A tyrosine sits where an asparagine-proline-serine loop runs into a helix of ImmR, an HTH-type transcriptional regulator from Bacteroidota. Our binder, a nanobody, meets this stretch and the target's N-terminal end. All structures and outcomes here come from computation, so treat them as plausible but untested.

Target sequence: METQALKELGRIIREKREEKGLTQIEVADKAELDRNYIGMVERGERNPSYLSLIKIAKGLNITVDQLIKP

Starting nanobody: QVQLVESGGGSVQAGGSLRLSCAASGSTGSILAIGWFRQAPGKEREGVAALLLVSGRTYYADSVKGRFTVSLDNAKNTVYLQMNSLKPEDTALYYCAALTLSPESDSTDPEYNYWGQGTQVTVSA

Here is the predicted structure of the unmutated complex.
Amino acid sequence: METQALKELGRIIREKREEKGLTQIEVADKAELDRNYIGMVERGERNPSYLSLIKIAKGLNITVDQLIKP
Amino acid sequence: QVQLVESGGGSVQAGGSLRLSCAASGSTGSILAIGWFRQAPGKEREGVAALLLVSGRTYYADSVKGRFTVSLDNAKNTVYLQMNSLKPEDTALYYCAALTLSPESDSTDPEYNYWGQGTQVTVSA
């Protein structure tokens, strides 16, 4: 049960990244995050902090609300 | 910081229904999921149902599928657990809990961060 929420967040992040035509590495570089980090989050392997989510949103050029509010 | 308050517990005969409420307040924008858990005396706490706020999807333990329904009233920041066809084995202290974004640093553990105090459900044969 618990891991499903993180997998759903990861799925949403992957969708937004693919809509922008960006690779995981490109988003990580723009977000100033570790190169493997975006992949880990997209697979539901990490529960990001709010600050990490802000960095991801900046790397995607979207708002945090577009990631955690439908 | 998130605060959770359960209500709606009580005593009911087998076959009856109850609706539990979980009112959330504080930094509710960080909530990824609300889960319902229960613990009977001498047993481990077990997950009963969950609502994934990021998607609206719901999940249920096999023992309650078809009998329990979780729903959200977004305007009241309240999650409900509708419990129908109750059985004596449903007797337990019921908790709601919130899984939030990690408060300070990233985590690999999807453990629920905030817990209510619980509401008692007692089902008589």

Numbering is sequential along each chain, with no antibody scheme. Residues belong to the binder unless marked as the target's. Each round mutates the incumbent, the best design so far.

## Round 1

Q: Are S55G, L101F and Y112H predicted to hold the target more firmly than the starting design does?

A: No, less firmly. Beforehand, S55 in CDR2 rests against target E8, while in CDR3, L101 meets target Y50 and L53, and Y112 meets target E2. The variant has no reliable pose, so the responsible mutation is unknown.

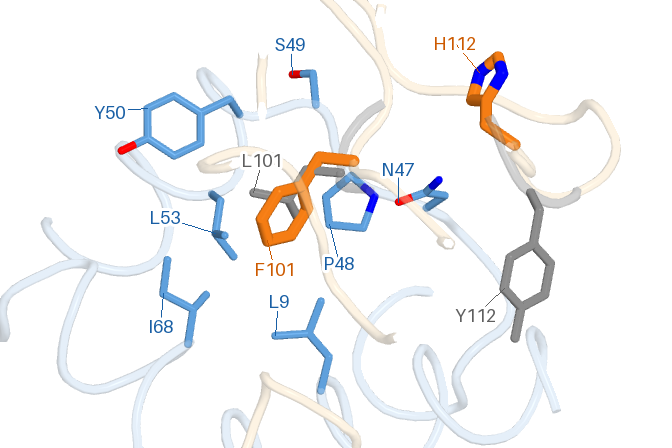
L101F and Y112H near target Y50 and L53, with old side chains gray, new ones orange and target residues blue. Dashes in these pictures mark polar contacts in a single prediction; only those that persist from model to model count as bonds in the text.

## Round 2

Q: Tighter or looser predicted binding after Y59L, L99N and Y112F?

A: Neither, really. In CDR2, L59 keeps the tyrosine's contact with target Q4 but loses target M1. In CDR3, N99 only grazes the target, as the leucine did. F112 still lies against target E2, suggesting that this contact needs no hydroxyl.

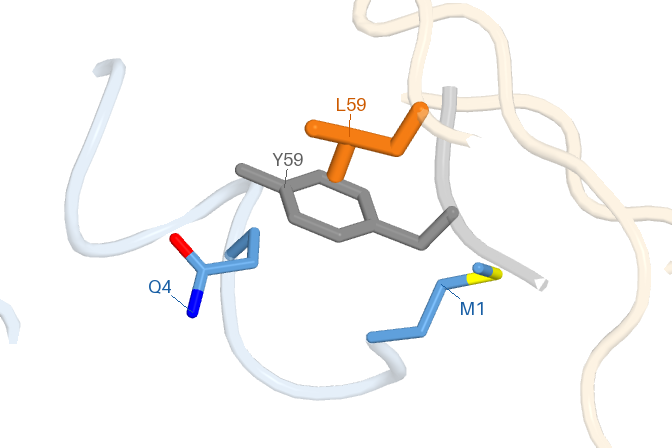
Y59L with target M1 and Q4.

## Round 3

Q: Would ordering A50L, S105N and D106F be expected to give me a better binder?

A: No, a worse one. Originally, A50 in CDR2 touches target M1 and S105 in CDR3 skims target S49. D106 hydrogen-bonds to the hydroxyls of target Y37, S49 and S52, which phenylalanine cannot do. That is a plausible cause, but the variant has no dependable pose to inspect.

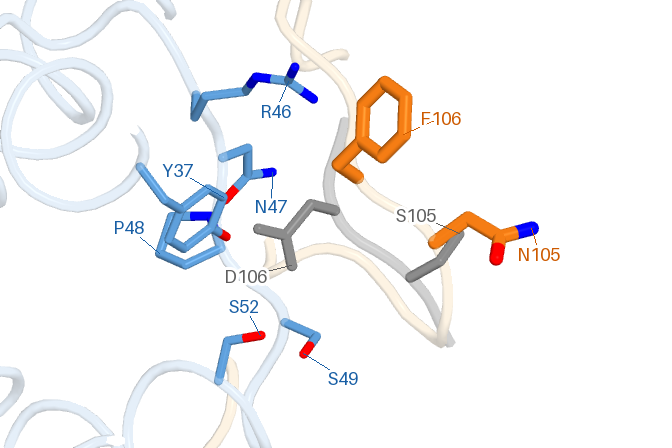
D106F and S105N near target Y37, S49 and S52.

## Round 4

Q: Does L99F leave the target more firmly bound in the model?

A: Yes, more firmly. The leucine only brushes target E2, A5 and N47, whereas F99 packs against A5 and L6 in the target's first helix. The larger ring probably fills a hydrophobic gap, and the gain comes despite R57 losing its salt bridge to target E8. L99F joins the incumbent.

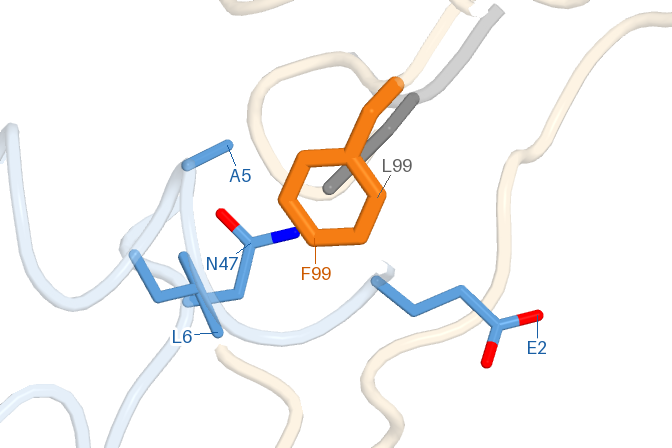
L99F with target E2, A5, L6 and N47.

## Round 5

Q: Is binding computed to be tighter or looser after I34A, F99L and T108G?

A: Looser. The variant gives up the ring against target A5 and L6, along with the CDR3 threonine that touches target R46. I34 in CDR1 has no steady contact, though shrinking it might unsettle the nanobody's core. No trustworthy pose emerges.

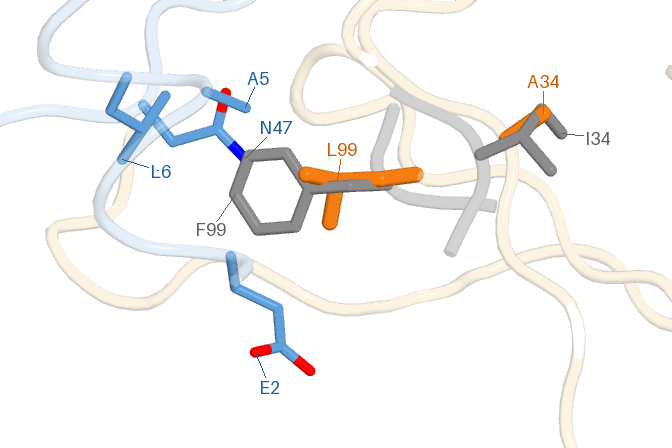
F99L and I34A, with target A5 and L6.

## Round 6

Q: Should I expect a better binder from S30L, E104D and P110K?

A: Yes, a far better one is predicted. In CDR1, L30 lays a hydrophobic side chain against target Y50, where serine made no lasting contact. In CDR3, K110 reaches target L6, perhaps using its long aliphatic stem, where proline only grazed target E2 and T3. D104 remains peripheral. S102 gains a backbone hydrogen bond with target Y50, and the R57 salt bridge returns. The credit cannot be divided, and all three mutations carry forward.

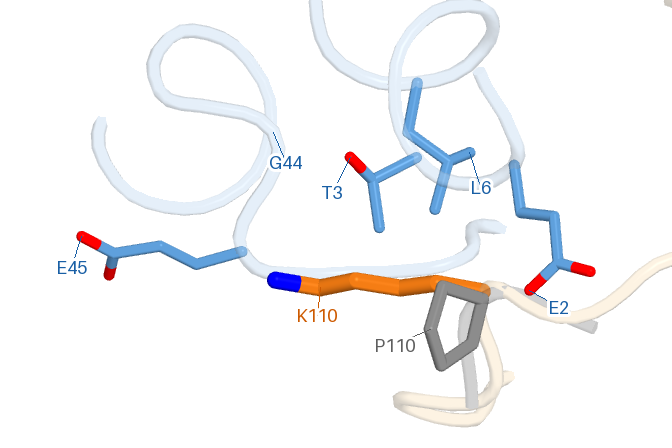
P110K with target E2, T3 and L6.

## Round 7

Q: Do L53F, S107T and Y112Q give a firmer predicted hold than the incumbent's?

A: No, a much weaker one. F53 in CDR2 gains packing on target P70, and T107 keeps the serine's backbone bond with target N47. However, Q112 abandons the aromatic contact with target E2, and P103 loses its backbone bond with target L51. These losses may outweigh the gains.

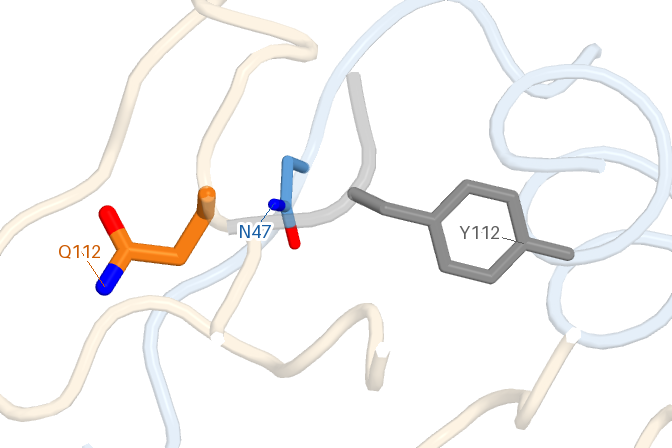
Y112Q near target N47, with the old binder laid onto the new pose.

## Round 8

Q: Tighter or looser modelled binding after G29Y, V54A and S105R?

A: Tighter. Y29 gives CDR1 a ring against target Y50, where glycine only skirted target I68 and K69, and L101 also settles against Y50. In CDR2, the smaller A54 trades target L9 for I68, while R105 stays at the fringe. Better coverage of the target tyrosine is a likely contributor, and the trio enters the incumbent.

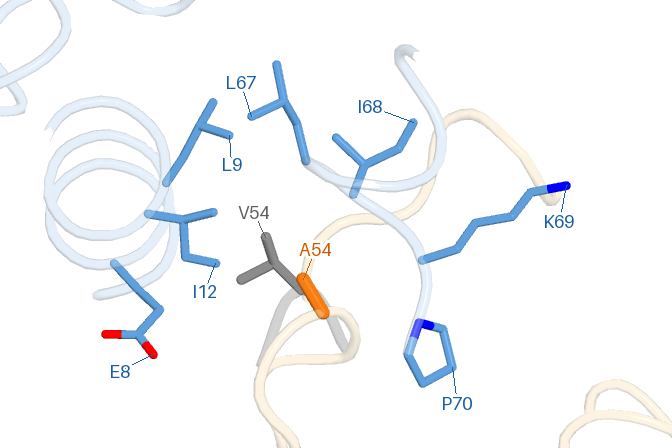
V54A with target L9, I12 and I68.

## Round 9

Q: Would L30V, L53N and D106Y make a better binder, by prediction?

A: No, a far worse one. Y106 makes no steady contact, forfeiting the aspartate's hydrogen bonds to target Y37, S49 and S52. The shorter V30 hardly reaches target Y50, and the backbone bonds with target Y50 and L51 disappear. A new bond from N53 to the backbone of target K69 evidently fails to compensate.

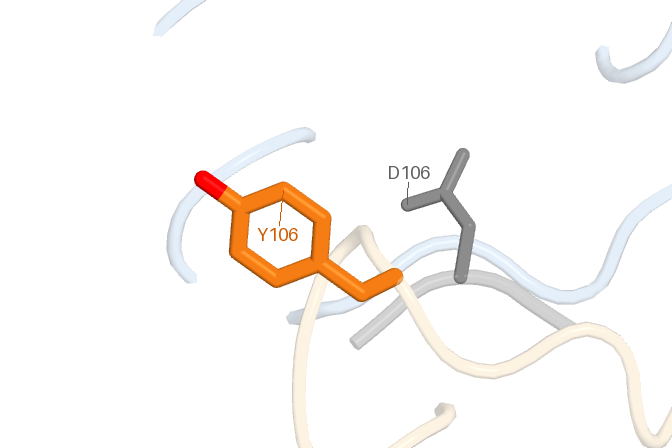
D106Y, with the old binder laid onto the new pose and no target residue close enough to draw.

## Round 10

Q: Is the target predicted to be held more firmly with Y29F, F99Q and L101P?

A: No, much less firmly. F29 still meets target Y50, but polar Q99 loses the ring's packing on target T3, A5 and L6. P101 keeps target L53 while releasing Y50. Thinner coverage of both hydrophobic patches probably explains the drop.

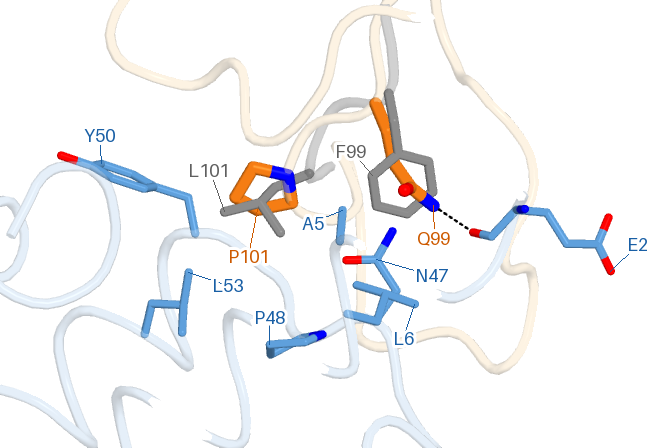
L101P and F99Q with target A5, L6, Y50 and L53.

## Round 11

Q: Does predicted binding tighten or loosen after R57L, S107P and K110L?

A: It loosens greatly. L57 cannot form the arginine's salt bridge with target E8. P107, lacking a backbone NH, loses the bond with target N47. L110 gives up the lysine's packing on target E2 and L6 and its backbone bond with target T3. Any of these losses could matter.

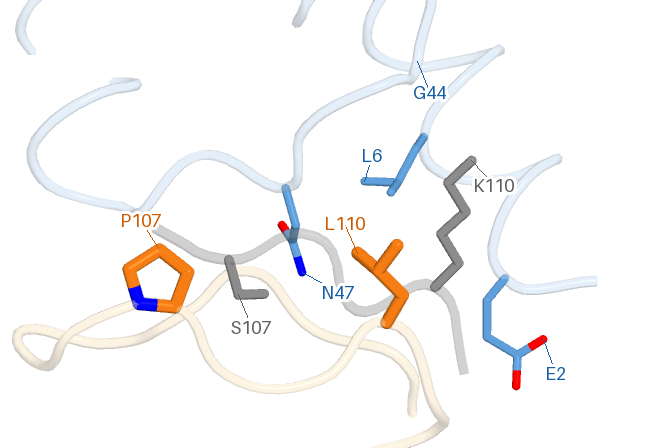
K110L and S107P with target E2, L6 and N47.

## Round 12

Q: Would ordering A33T, L53I and L101V improve on the binder I have?

A: No, the prediction is an equivalent binder. T33 in CDR1 only skims target T3 and A5, as alanine did, and I53 moves against target P70. V101 retains target Y50 and L53 and adds P48 and S49, suggesting that either aliphatic residue serves. The incumbent stays.

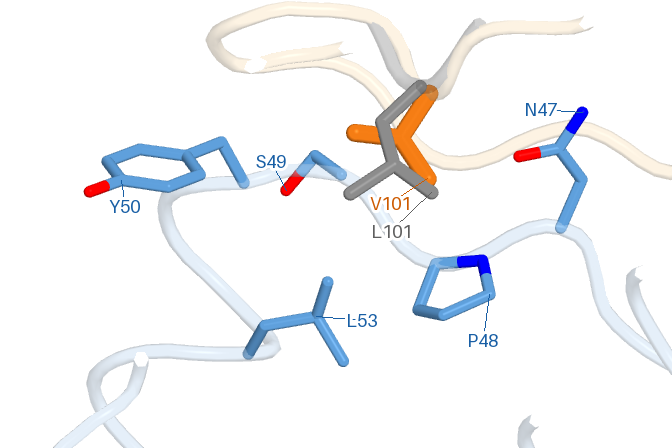
L101V with target P48, S49, Y50 and L53.

## Round 13

Q: Do F99D, S107M and T108N strengthen the modelled grip on the target?

A: No, they weaken it greatly. D99 replaces the ring at target A5 and L6 with a charge, probably a poor match for nonpolar surface. S107 had a backbone bond with target N47, and T108 only glancing contacts. With no credible pose, the cause remains uncertain.

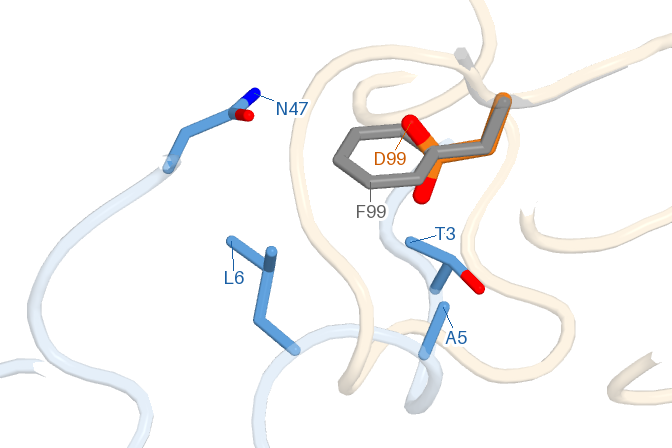
F99D near target T3, A5 and L6, with the variant laid onto the earlier design's pose.

## Round 14

Q: Tighter or looser computed binding after Y29W, L101M and D106S?

A: Looser. W29 still covers target Y50, and M101 keeps target Y50 and L53. S106 touches target Y37 and P48 but makes none of the aspartate's hydrogen bonds. That loss is the leading suspect, since a short hydroxyl cannot readily replace a carboxylate.

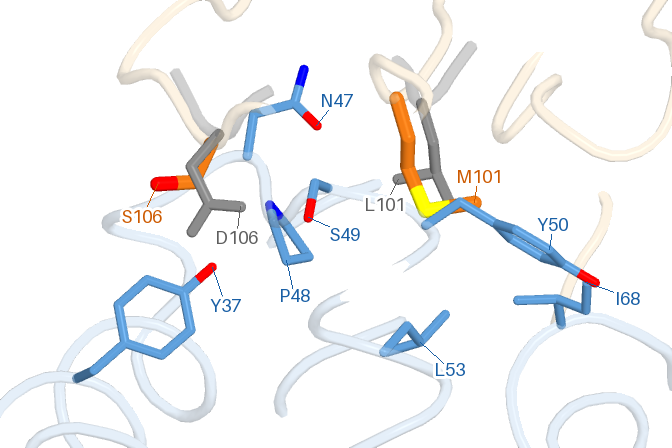
D106S and L101M with target Y37, S49, Y50 and L53.

## Round 15

Q: Can I expect a better binder from L30F, S107Y and Y112W?

A: No, expect a far worse one. F30 keeps target Y50, and Y107 keeps the backbone bond with target N47. The bulkier W112 loses the tyrosine's backbone bond with target M1 and its close fit along target M1, E2 and T3. Framework residues F37 and R45 also release M1, suggesting a disturbed fit around the target's N-terminus.

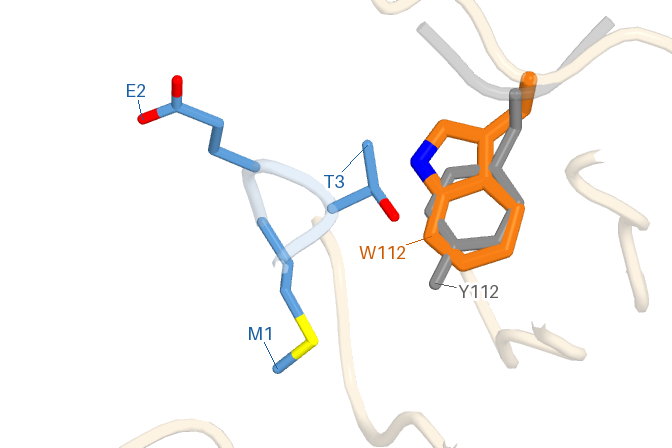
Y112W with target M1, E2 and T3.

## Round 16

Q: With A54L, D109V and E111V, is the target predicted to be bound more firmly?

A: No, far less firmly. L54 adds target L9 and I12 to alanine's contact with I68, and V109 preserves the backbone bond to target N47. V111, however, loses the glutamate's packing and hydrogen bond at target M1, while L101 slips off target Y50. Lost polar anchoring or crowding in CDR2 could be responsible.

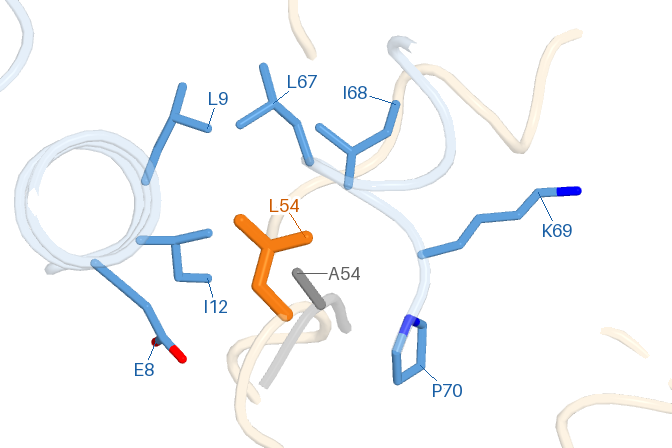
A54L with target L9, I12 and I68.

## Round 17

Q: Tighter or looser predicted binding after A33L alone?

A: Much looser. Alanine only brushes target T3 and A5, while leucine presses on target M1, E2 and A5. Meanwhile, F37 and R45 lose target M1, and L32 loses target I68. Since threonine was tolerated in round 12, the space probably accepts a small side chain, with leucine pushing the target out of place.

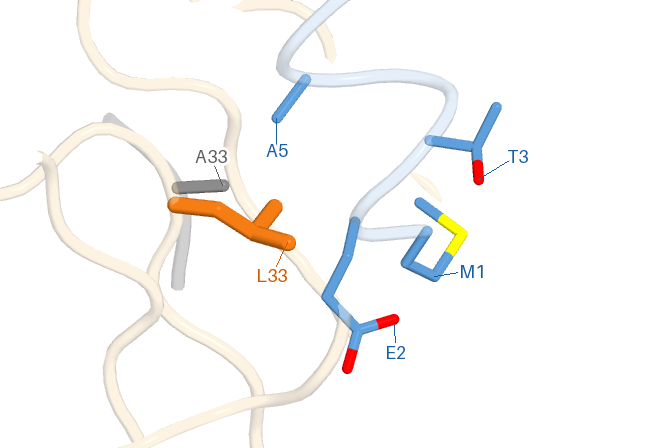
A33L with target M1, E2, T3 and A5.

## Round 18

Q: Would ordering S107Y alone give me a better predicted binder?

A: No, a worse one. Y107 keeps the backbone bond with target N47 and adds packing there, but F37 and R45 lose target M1, and K110 loses target E2. The ring may shift the neighbouring interface. This mutation could explain part of round 15's larger drop.

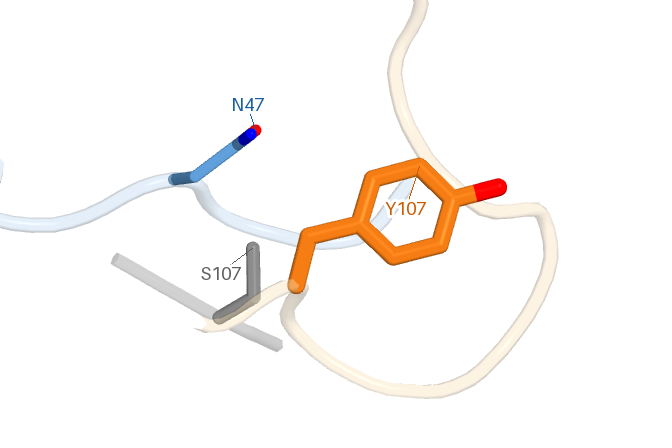
S107Y with target N47.

## What the target wants

The best design comes from round 8 and carries G29Y, S30L, V54A, L99F, E104D, S105R and P110K. It is predicted to bind far better than the start, with a confidently modelled interface.

Final sequence: QVQLVESGGGSVQAGGSLRLSCAASGSTYLILAIGWFRQAPGKEREGVAALLLASGRTYYADSVKGRFTVSLDNAKNTVYLQMNSLKPEDTALYYCAAFTLSPDRDSTDKEYNYWGQGTQVTVSA

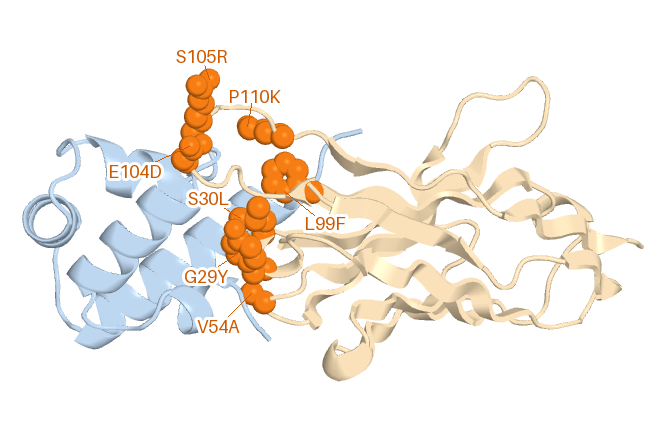
The final complex, with the target pale blue, the binder pale orange and side chains that differ from the start as orange spheres.

The predictions favor hydrophobic cover on two patches. Target A5 and L6 suit phenylalanine at 99, the only gain traced to a single mutation. Target Y50 suits an aromatic at 29, leucine at 30, and leucine or valine at 101, which also reaches target L53.

Around these patches, the models favor precise polar contacts: D106 with target Y37, S49 and S52, R57 with target E8, and CDR3 backbone bonds with target N47, Y50 and L51. K110, E111 and Y112 hold the target's N-terminus, helped by the framework. Much of this evidence comes from combined mutations, so individual contributions remain uncertain.

The predictions argue against replacing D106, putting polar or charged residues in place of F99, and adding bulk at 33 or 107, where new local contacts come with the loss of others around target M1.